Student: What are we starting from? I have a target annotated as a winged helix-turn-helix transcriptional regulator from Cetobacterium: MIEVRYPFEMTFKIFKRKWSVLIIWELNQKKMRLSELGRILEGCNEKVLIETLDSLIEYDIVKKRCNNGYPKYVEYSLTTLGKMIVPILKEADDFGKKYIENLVSDL

The binder is an antibody Fv, numbered sequentially along each chain: VH: EVQLVESGGGLVQPGGSLRLSCAASGFTVSDYGIHWVRQAPGKGLEWVGAISTGSGIINYADSVKGRFTISADTSKNTAYLQMNSLRAEDTAVYYCARNGGDDTDDWLAYWGQGTLVTVSS VL: DIQMTQSPSSLSASVGDRVTITCRASQVVLFQLAWYQQKPGKAPKLLIYAAILLESGVPSRFSGSGSGTDFTLTISSLQPEDFATYYCQQSRSSTWTFGQGTKVEIK

Predicted complex (target, then binder):
């Protein structure tokens, strides 16, 4: 049962973990292996990365794909729902750019 | 225009082998997933397996694992289904299909018209 | 493997009727479900993806609902061209599976 008063609270629950938004942003650029994500997300240790990916998988924002033979190959990508988040993040990024530009330009 | 054309179906004896081709046009096979789906006469759809050439991910249904091999030749823009150790229950129309917008999409937006494989003495 | 069970196996309905077809997964598949229409002698045609999204070019009388394990395809006003067999398909697992099909006959 979802325990939110306003629907946007569900969106923020999906983003709750520190690295969730950045993982979604980077996976929109391309699908990636765990090691690729770890290299891009400097400061995110492997345990935290896996826990954050697992959370996003439970929300159906990220999916994990693997072959069912050998050698093992595992990759992560956005689901259809995950791709629907990207325009929201782009608007947030655009706001951030304007905020930074105005802070810098005051000098 | 996106098109998929299967070929290579026919009559084969139990224990025999057959290779199906899925010639693609209107897109580059390395940018998408190519799936094989079969349908026995009068029966429902059964997913056989898939290749994502860009990732090298290949997956098979349990019913065909070890007997069937999916591959692709990007220079010919064609996917293949190599079927070995064929059994009577492998008799079906075989479709190839492509996922929707990119190789991470989980639905089959484009389908070929199918090729019949009959496994009979 | 995730088993997909459709109900009913077949139905007869009149033009203009509201038709519902259900699909139940043996495990949680969240929104990773699609619906297909197949007419005799033809390849399947995608109707619904991500459980709830209508494929381009598909009439708006078709809709999908549900998430998790229980899903419904609805045809709001059945038309003569909707005589077909309908299949659900899960993509949560690396091995995809289809439901057994529901045949819709126009009376």

Where do they meet?

Tutor: The heavy-chain CDR-H2 lies along target residues Arg65 to Asn68, Tyr73 and Glu75, while the acidic CDR-H3 faces Lys31, Lys63 and Lys83. Light-chain residues meet target Asp60, Thr80 and Leu81. Every structure and outcome here is computed, with no experimental confirmation. Each trial is compared with the best design so far, the incumbent.

Student: What do heavy-chain I58T and N59R do?

Tutor: They are predicted to weaken binding greatly, so the starting design stays. Ile58 only grazes the target, but Asn59 hydrogen-bonds to the backbone of target Cys66 and Asn68. Arginine may be too long to do that, though the variant has no reliable pose to inspect.

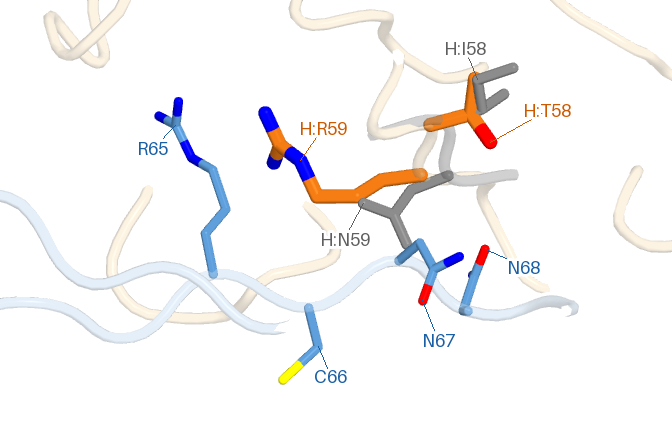
Heavy-chain I58T and N59R near target Arg65 to Asn68, with old side chains gray, new ones orange and target residues blue. Here and below, any dashes link polar atoms that lie close in one sampled model; the text counts only contacts that most of the models share.

Student: And light-chain R92H with S94E?

Tutor: This pair is predicted to improve binding and becomes the incumbent. In CDR-L3, His92 is as peripheral as the arginine was, but Glu94 rests against target Cys66, which serine only brushed. Heavy-chain Lys65 also gains a hydrogen bond to the target's Asn68 backbone. Neither change can be credited alone.

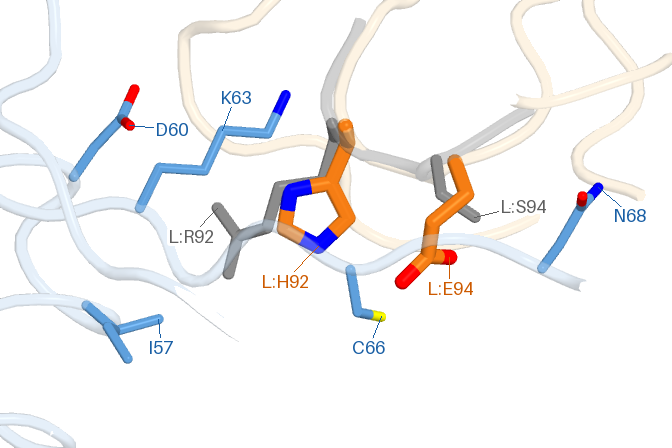
Light-chain R92H and S94E with target Ile57, Asp60, Lys63, Cys66 and Asn68.

Student: What about light-chain L30I and E94Q?

Tutor: They are predicted to destabilize the complex severely and are dropped. Leu30 lies against target Asp60, and Glu94 against Cys66. Shifted branching or lost charge could matter, but no dependable pose emerges to tell us.

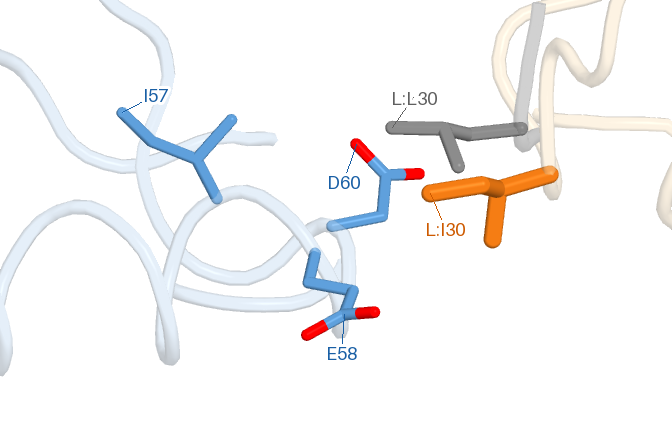
Light-chain L30I beside target Ile57, Glu58 and Asp60.

Student: Suppose we make light-chain F31W and S91R.

Tutor: Binding is predicted to weaken sharply, and the incumbent stands. Phe31 touches target Asp60 and Leu81, and its backbone bonds to Asp60; Ser91's backbone bonds to target Lys63. The variant cannot be placed confidently. Both replacements are bulkier and may crowd these close approaches.

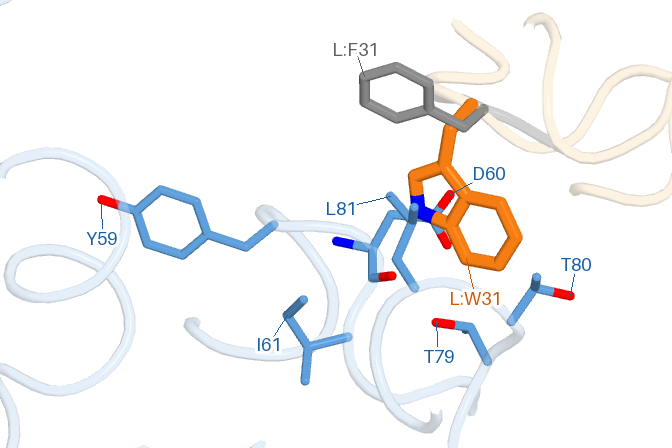
Light-chain F31W laid onto the earlier design's pose, near target Asp60, Thr80 and Leu81.

Student: How do heavy-chain D103Y and light-chain I52F fare?

Tutor: They are predicted to stabilize the complex, and both are kept. Tyr103 trades aspartate's salt bridge with target Lys31 for a resting contact and a hydrogen bond to that lysine's backbone. In CDR-L2, Phe52 reaches target Leu81, where isoleucine had no steady contact. Covering that hydrophobic side chain plausibly helps, though either change could be responsible.

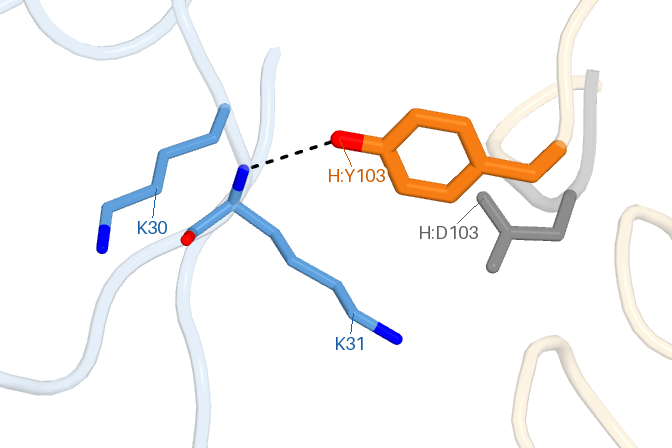
Heavy-chain D103Y next to target Lys30 and Lys31.

Student: What follows from light-chain F31Y and L53F?

Tutor: The pair is predicted to impair binding heavily, so it is set aside. Tyr31 keeps phenylalanine's contacts. Phe53 touches target Met84, as leucine did, and adds Leu81, while light-chain Phe52 loses Leu81. The rings may compete for one patch, but the contacts hardly explain so large a loss.

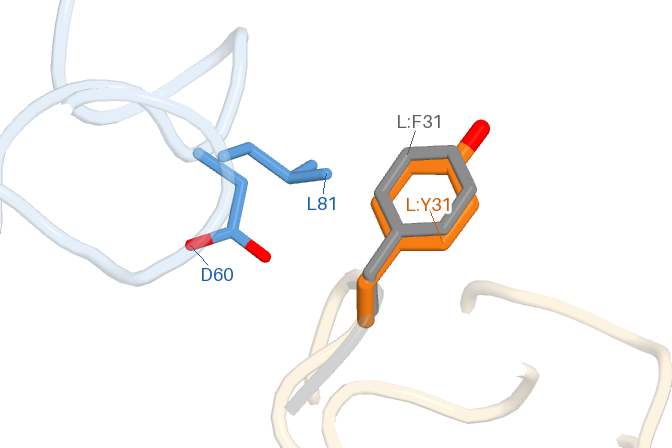
Light-chain F31Y with target Asp60 and Leu81.

Student: And heavy-chain T104E with light-chain S91N?

Tutor: These are predicted to weaken binding and are not kept. Glu104 forms a salt bridge with target Lys31 and retains the backbone bond to Arg65, but loses threonine's contact with Ser77 and hydrogen bond to Lys83. Asn91 preserves the backbone bond to target Lys63. The small threonine's fit may be worth more than a new charge pair.

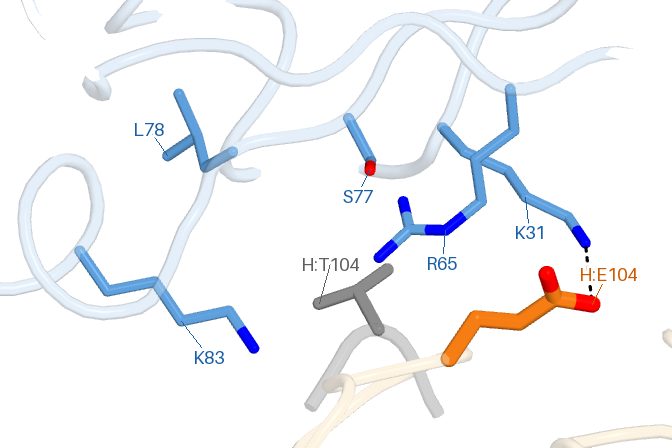
Heavy-chain T104E among target Lys31, Arg65, Ser77 and Lys83.

Student: What happens with heavy-chain I57Y and T104W?

Tutor: The complex is predicted to be destabilized, leaving the incumbent in place. Ile57 spans target Arg65, Cys66, Asn67, Tyr73 and Glu75; tyrosine misses Glu75. Trp104 spreads over target Lys30, Lys31, Ser77 and Lys83, but like glutamate it lacks the hydrogen bond to Lys83, which may be part of the cost.

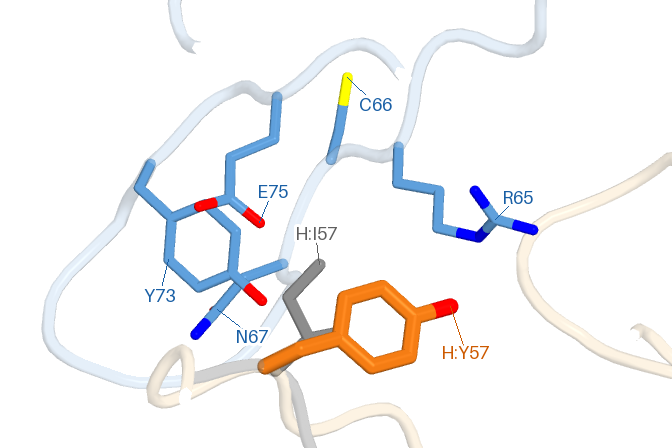
Heavy-chain I57Y against target Arg65, Cys66, Asn67, Tyr73 and Glu75.

Student: How about heavy-chain D106S and light-chain F52E?

Tutor: They are predicted to impair binding drastically and are discarded. No credible pose remains, but the chemistry suggests reasons. Serine cannot replace Asp106's salt bridges with target Lys63 and Arg65, and glutamate offers a charge to the nonpolar Leu81 in place of a ring.

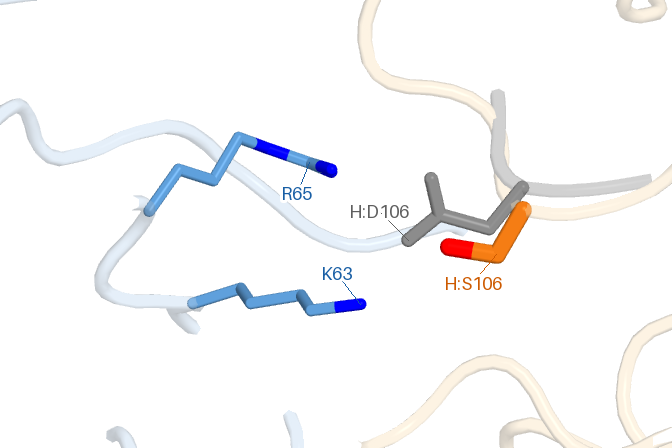
Heavy-chain D106S laid onto the earlier design's pose, beside target Lys63 and Arg65.

Student: What do heavy-chain N59V and light-chain L30R give?

Tutor: Binding is predicted to weaken greatly, so neither stays. Arg30 adds a salt bridge with target Glu58 and hydrogen bonds to the Ile57 and Glu58 backbone. Val59, however, has no amide to bond with and touches only target Asn68, while heavy-chain Ile57 loses Arg65 and Cys66. The gains apparently cannot offset a loosened CDR-H2.

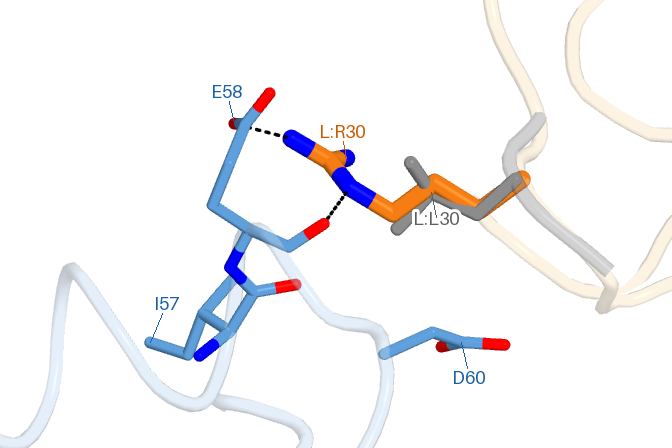
Light-chain L30R near target Ile57, Glu58 and Asp60.

Student: And heavy-chain N59S with light-chain L30D?

Tutor: This is predicted to destabilize the complex badly, and the incumbent holds. The pose is uncertain, so I can only infer that serine is too short to reproduce Asn59's hydrogen bonds, and that Asp30 is repelled by target Glu58 and Asp60.

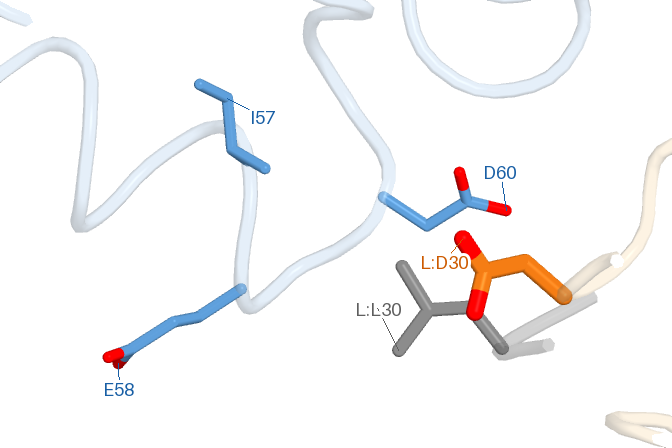
Light-chain L30D with target Ile57, Glu58 and Asp60.

Student: What about heavy-chain D102N and D105K?

Tutor: They are predicted to impair binding severely and are rejected. Both aspartates form salt bridges with target Lys83. Neutralizing one and reversing the other probably turns attraction into repulsion, though there is no trustworthy pose to confirm it.

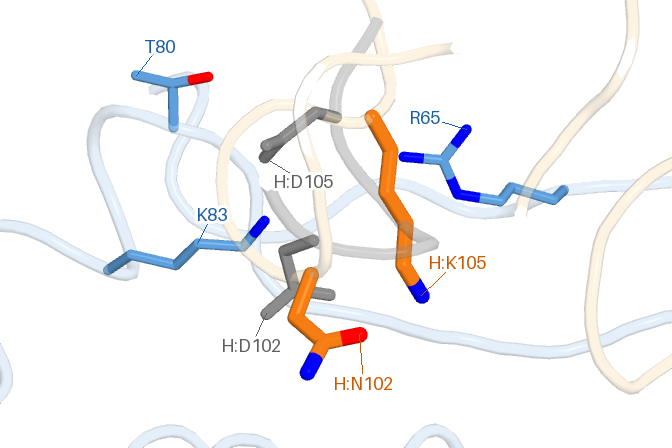
Heavy-chain D102N and D105K laid onto the earlier design's pose, near target Arg65, Thr80 and Lys83.

Student: Where do heavy-chain I57L and light-chain S91H lead?

Tutor: They are predicted to weaken binding, so the incumbent remains. Leu57, like tyrosine, misses target Glu75, while His91 keeps the backbone bond to Lys63. CDR-H2 gains hydrogen bonds to target Arg65 and Glu75, but heavy-chain Asp105 and Asp106 lose their salt bridges to Lys83 and Arg65 respectively, possibly a poor exchange.

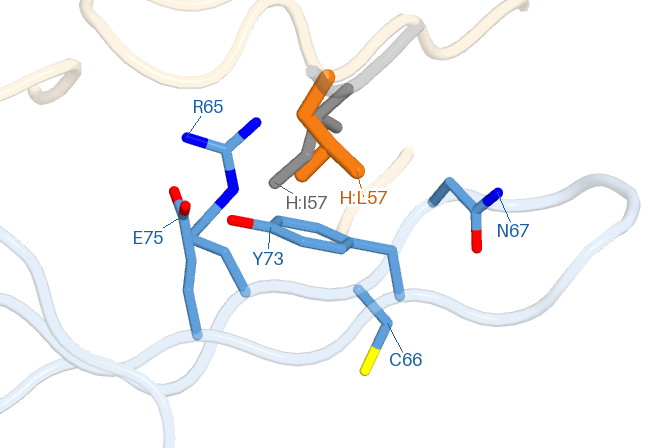
Heavy-chain I57L against target Arg65, Cys66, Asn67, Tyr73 and Glu75.

Student: And heavy-chain D102E with light-chain L30Q?

Tutor: The pair is predicted to destabilize the complex greatly and is dropped. Glu102 keeps the charge yet loses the salt bridge to target Lys83, suggesting that length matters too. Gln30 stays against target Asp60 and bonds to the Ile57 and Glu58 backbone, but heavy-chain Ile57 slips off Arg65, Cys66 and Glu75.

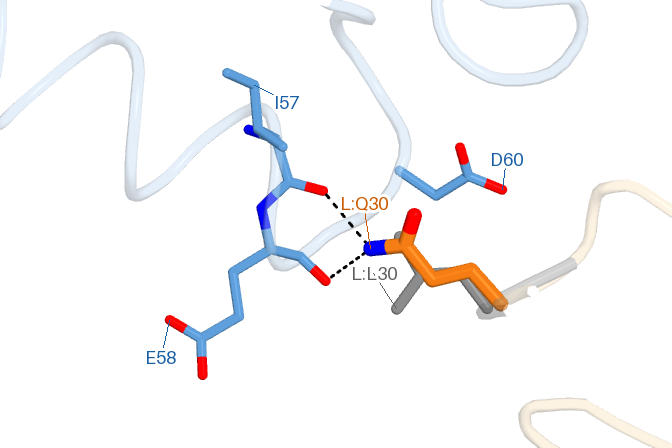
Light-chain L30Q beside target Ile57, Glu58 and Asp60.

Student: What do heavy-chain T53S and light-chain L30Y do?

Tutor: They are predicted to impair binding and are not carried forward. Ser53 still hydrogen-bonds to target Lys31, through its side chain where threonine used its backbone. Tyr30 keeps leucine's contact with target Asp60 and adds Glu58. These contacts do not explain the decline.

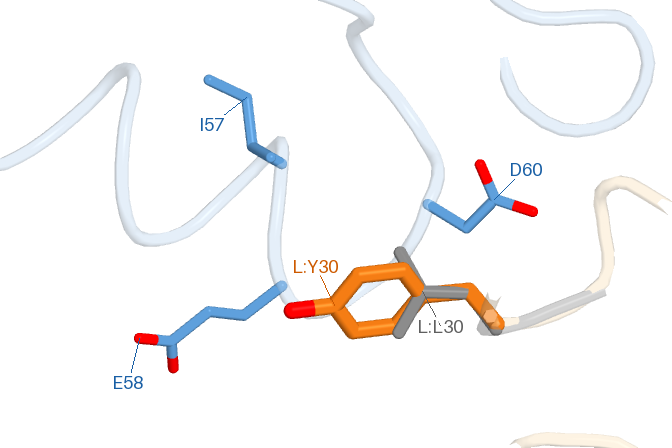
Light-chain L30Y near target Ile57, Glu58 and Asp60.

Student: How do heavy-chain N59I and D102E turn out?

Tutor: Binding is predicted to weaken sharply, with the incumbent unchanged. Ile59 loses asparagine's hydrogen bonds and only skims target Asn68, and Glu102 again lets go of Lys83. The pose shifts, with heavy-chain Tyr103 reaching target Asn28 and Leu78, and Ile57 leaving Arg65, Cys66 and Glu75. Losing anchors in both loops probably lets the antibody slide.

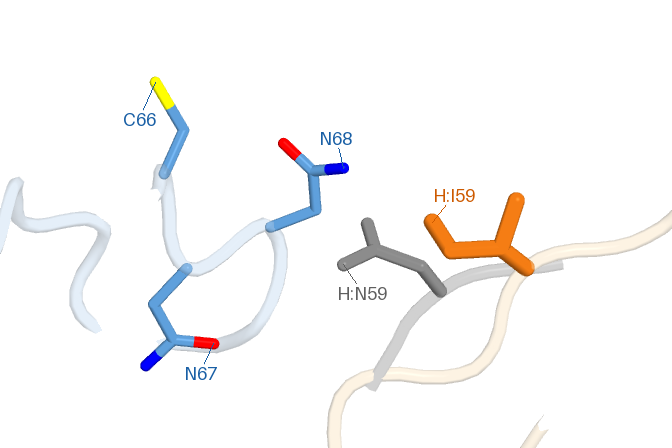
Heavy-chain N59I with target Cys66, Asn67 and Asn68.

Student: And heavy-chain G56A with Y103K?

Tutor: Together they are predicted to strengthen binding, making a new incumbent. Alanine's methyl group meets target Tyr73, where glycine had no steady contact. Lys103 gives up tyrosine's contacts with target Lys31 and makes no lasting ones. The added packing is a plausible explanation, but the changes are not tested separately.

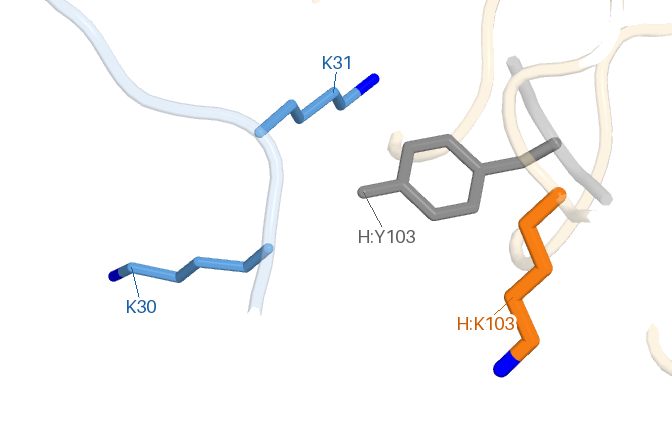
Heavy-chain Y103K near target Lys30 and Lys31.

Student: Which design is best overall?

Tutor: That one, with heavy-chain G56A and D103K and light-chain I52F, R92H and S94E relative to the start. It is predicted to bind much more strongly than the starting design, with a confidently modelled interface: VH: EVQLVESGGGLVQPGGSLRLSCAASGFTVSDYGIHWVRQAPGKGLEWVGAISTGSAIINYADSVKGRFTISADTSKNTAYLQMNSLRAEDTAVYYCARNGGDKTDDWLAYWGQGTLVTVSS VL: DIQMTQSPSSLSASVGDRVTITCRASQVVLFQLAWYQQKPGKAPKLLIYAAFLLESGVPSRFSGSGSGTDFTLTISSLQPEDFATYYCQQSHSETWTFGQGTKVEIK

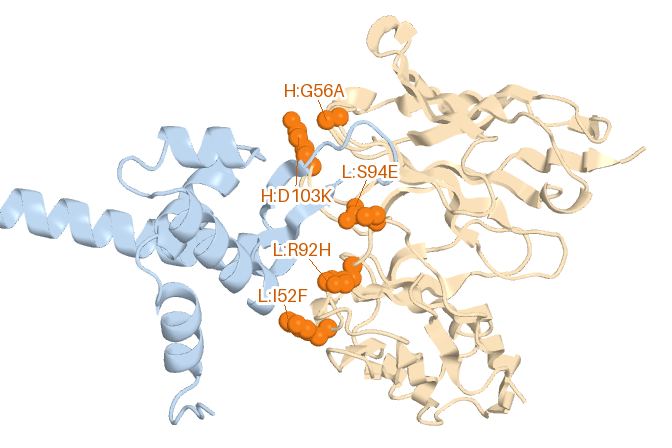
The final complex, with the target pale blue, the binder pale orange and side chains that differ from the start as orange spheres.

Student: So what does this target want from a binder?

Tutor: The predictions favor short acidic side chains at heavy-chain 102 and 105 for target Lys83, and at 106 for Lys63 and Arg65, with a compact threonine at 104. Along target Arg65 to Asn68, they favor heavy-chain Ile57 for packing and Asn59 for hydrogen bonds to the backbone. Light-chain Leu30, Phe31 and Gln32 surround target Asp60, while light-chain Tyr49 and Ala50 and heavy-chain Trp107 meet Thr80.

Gains come with new contacts at the edges: heavy-chain Ala56 against target Tyr73, light-chain Phe52 against Leu81, and light-chain Glu94 against Cys66. Heavy-chain 103 seems not to need a contact.

Because the changes come in pairs, single-position lessons are inferences. Still, the predictions argue against replacing heavy-chain Asn59 or light-chain Leu30, neutralizing or lengthening the CDR-H3 aspartates that form those salt bridges, or enlarging heavy-chain Thr104 or light-chain Phe31 and Ser91. They favor adding contacts while leaving these anchors intact.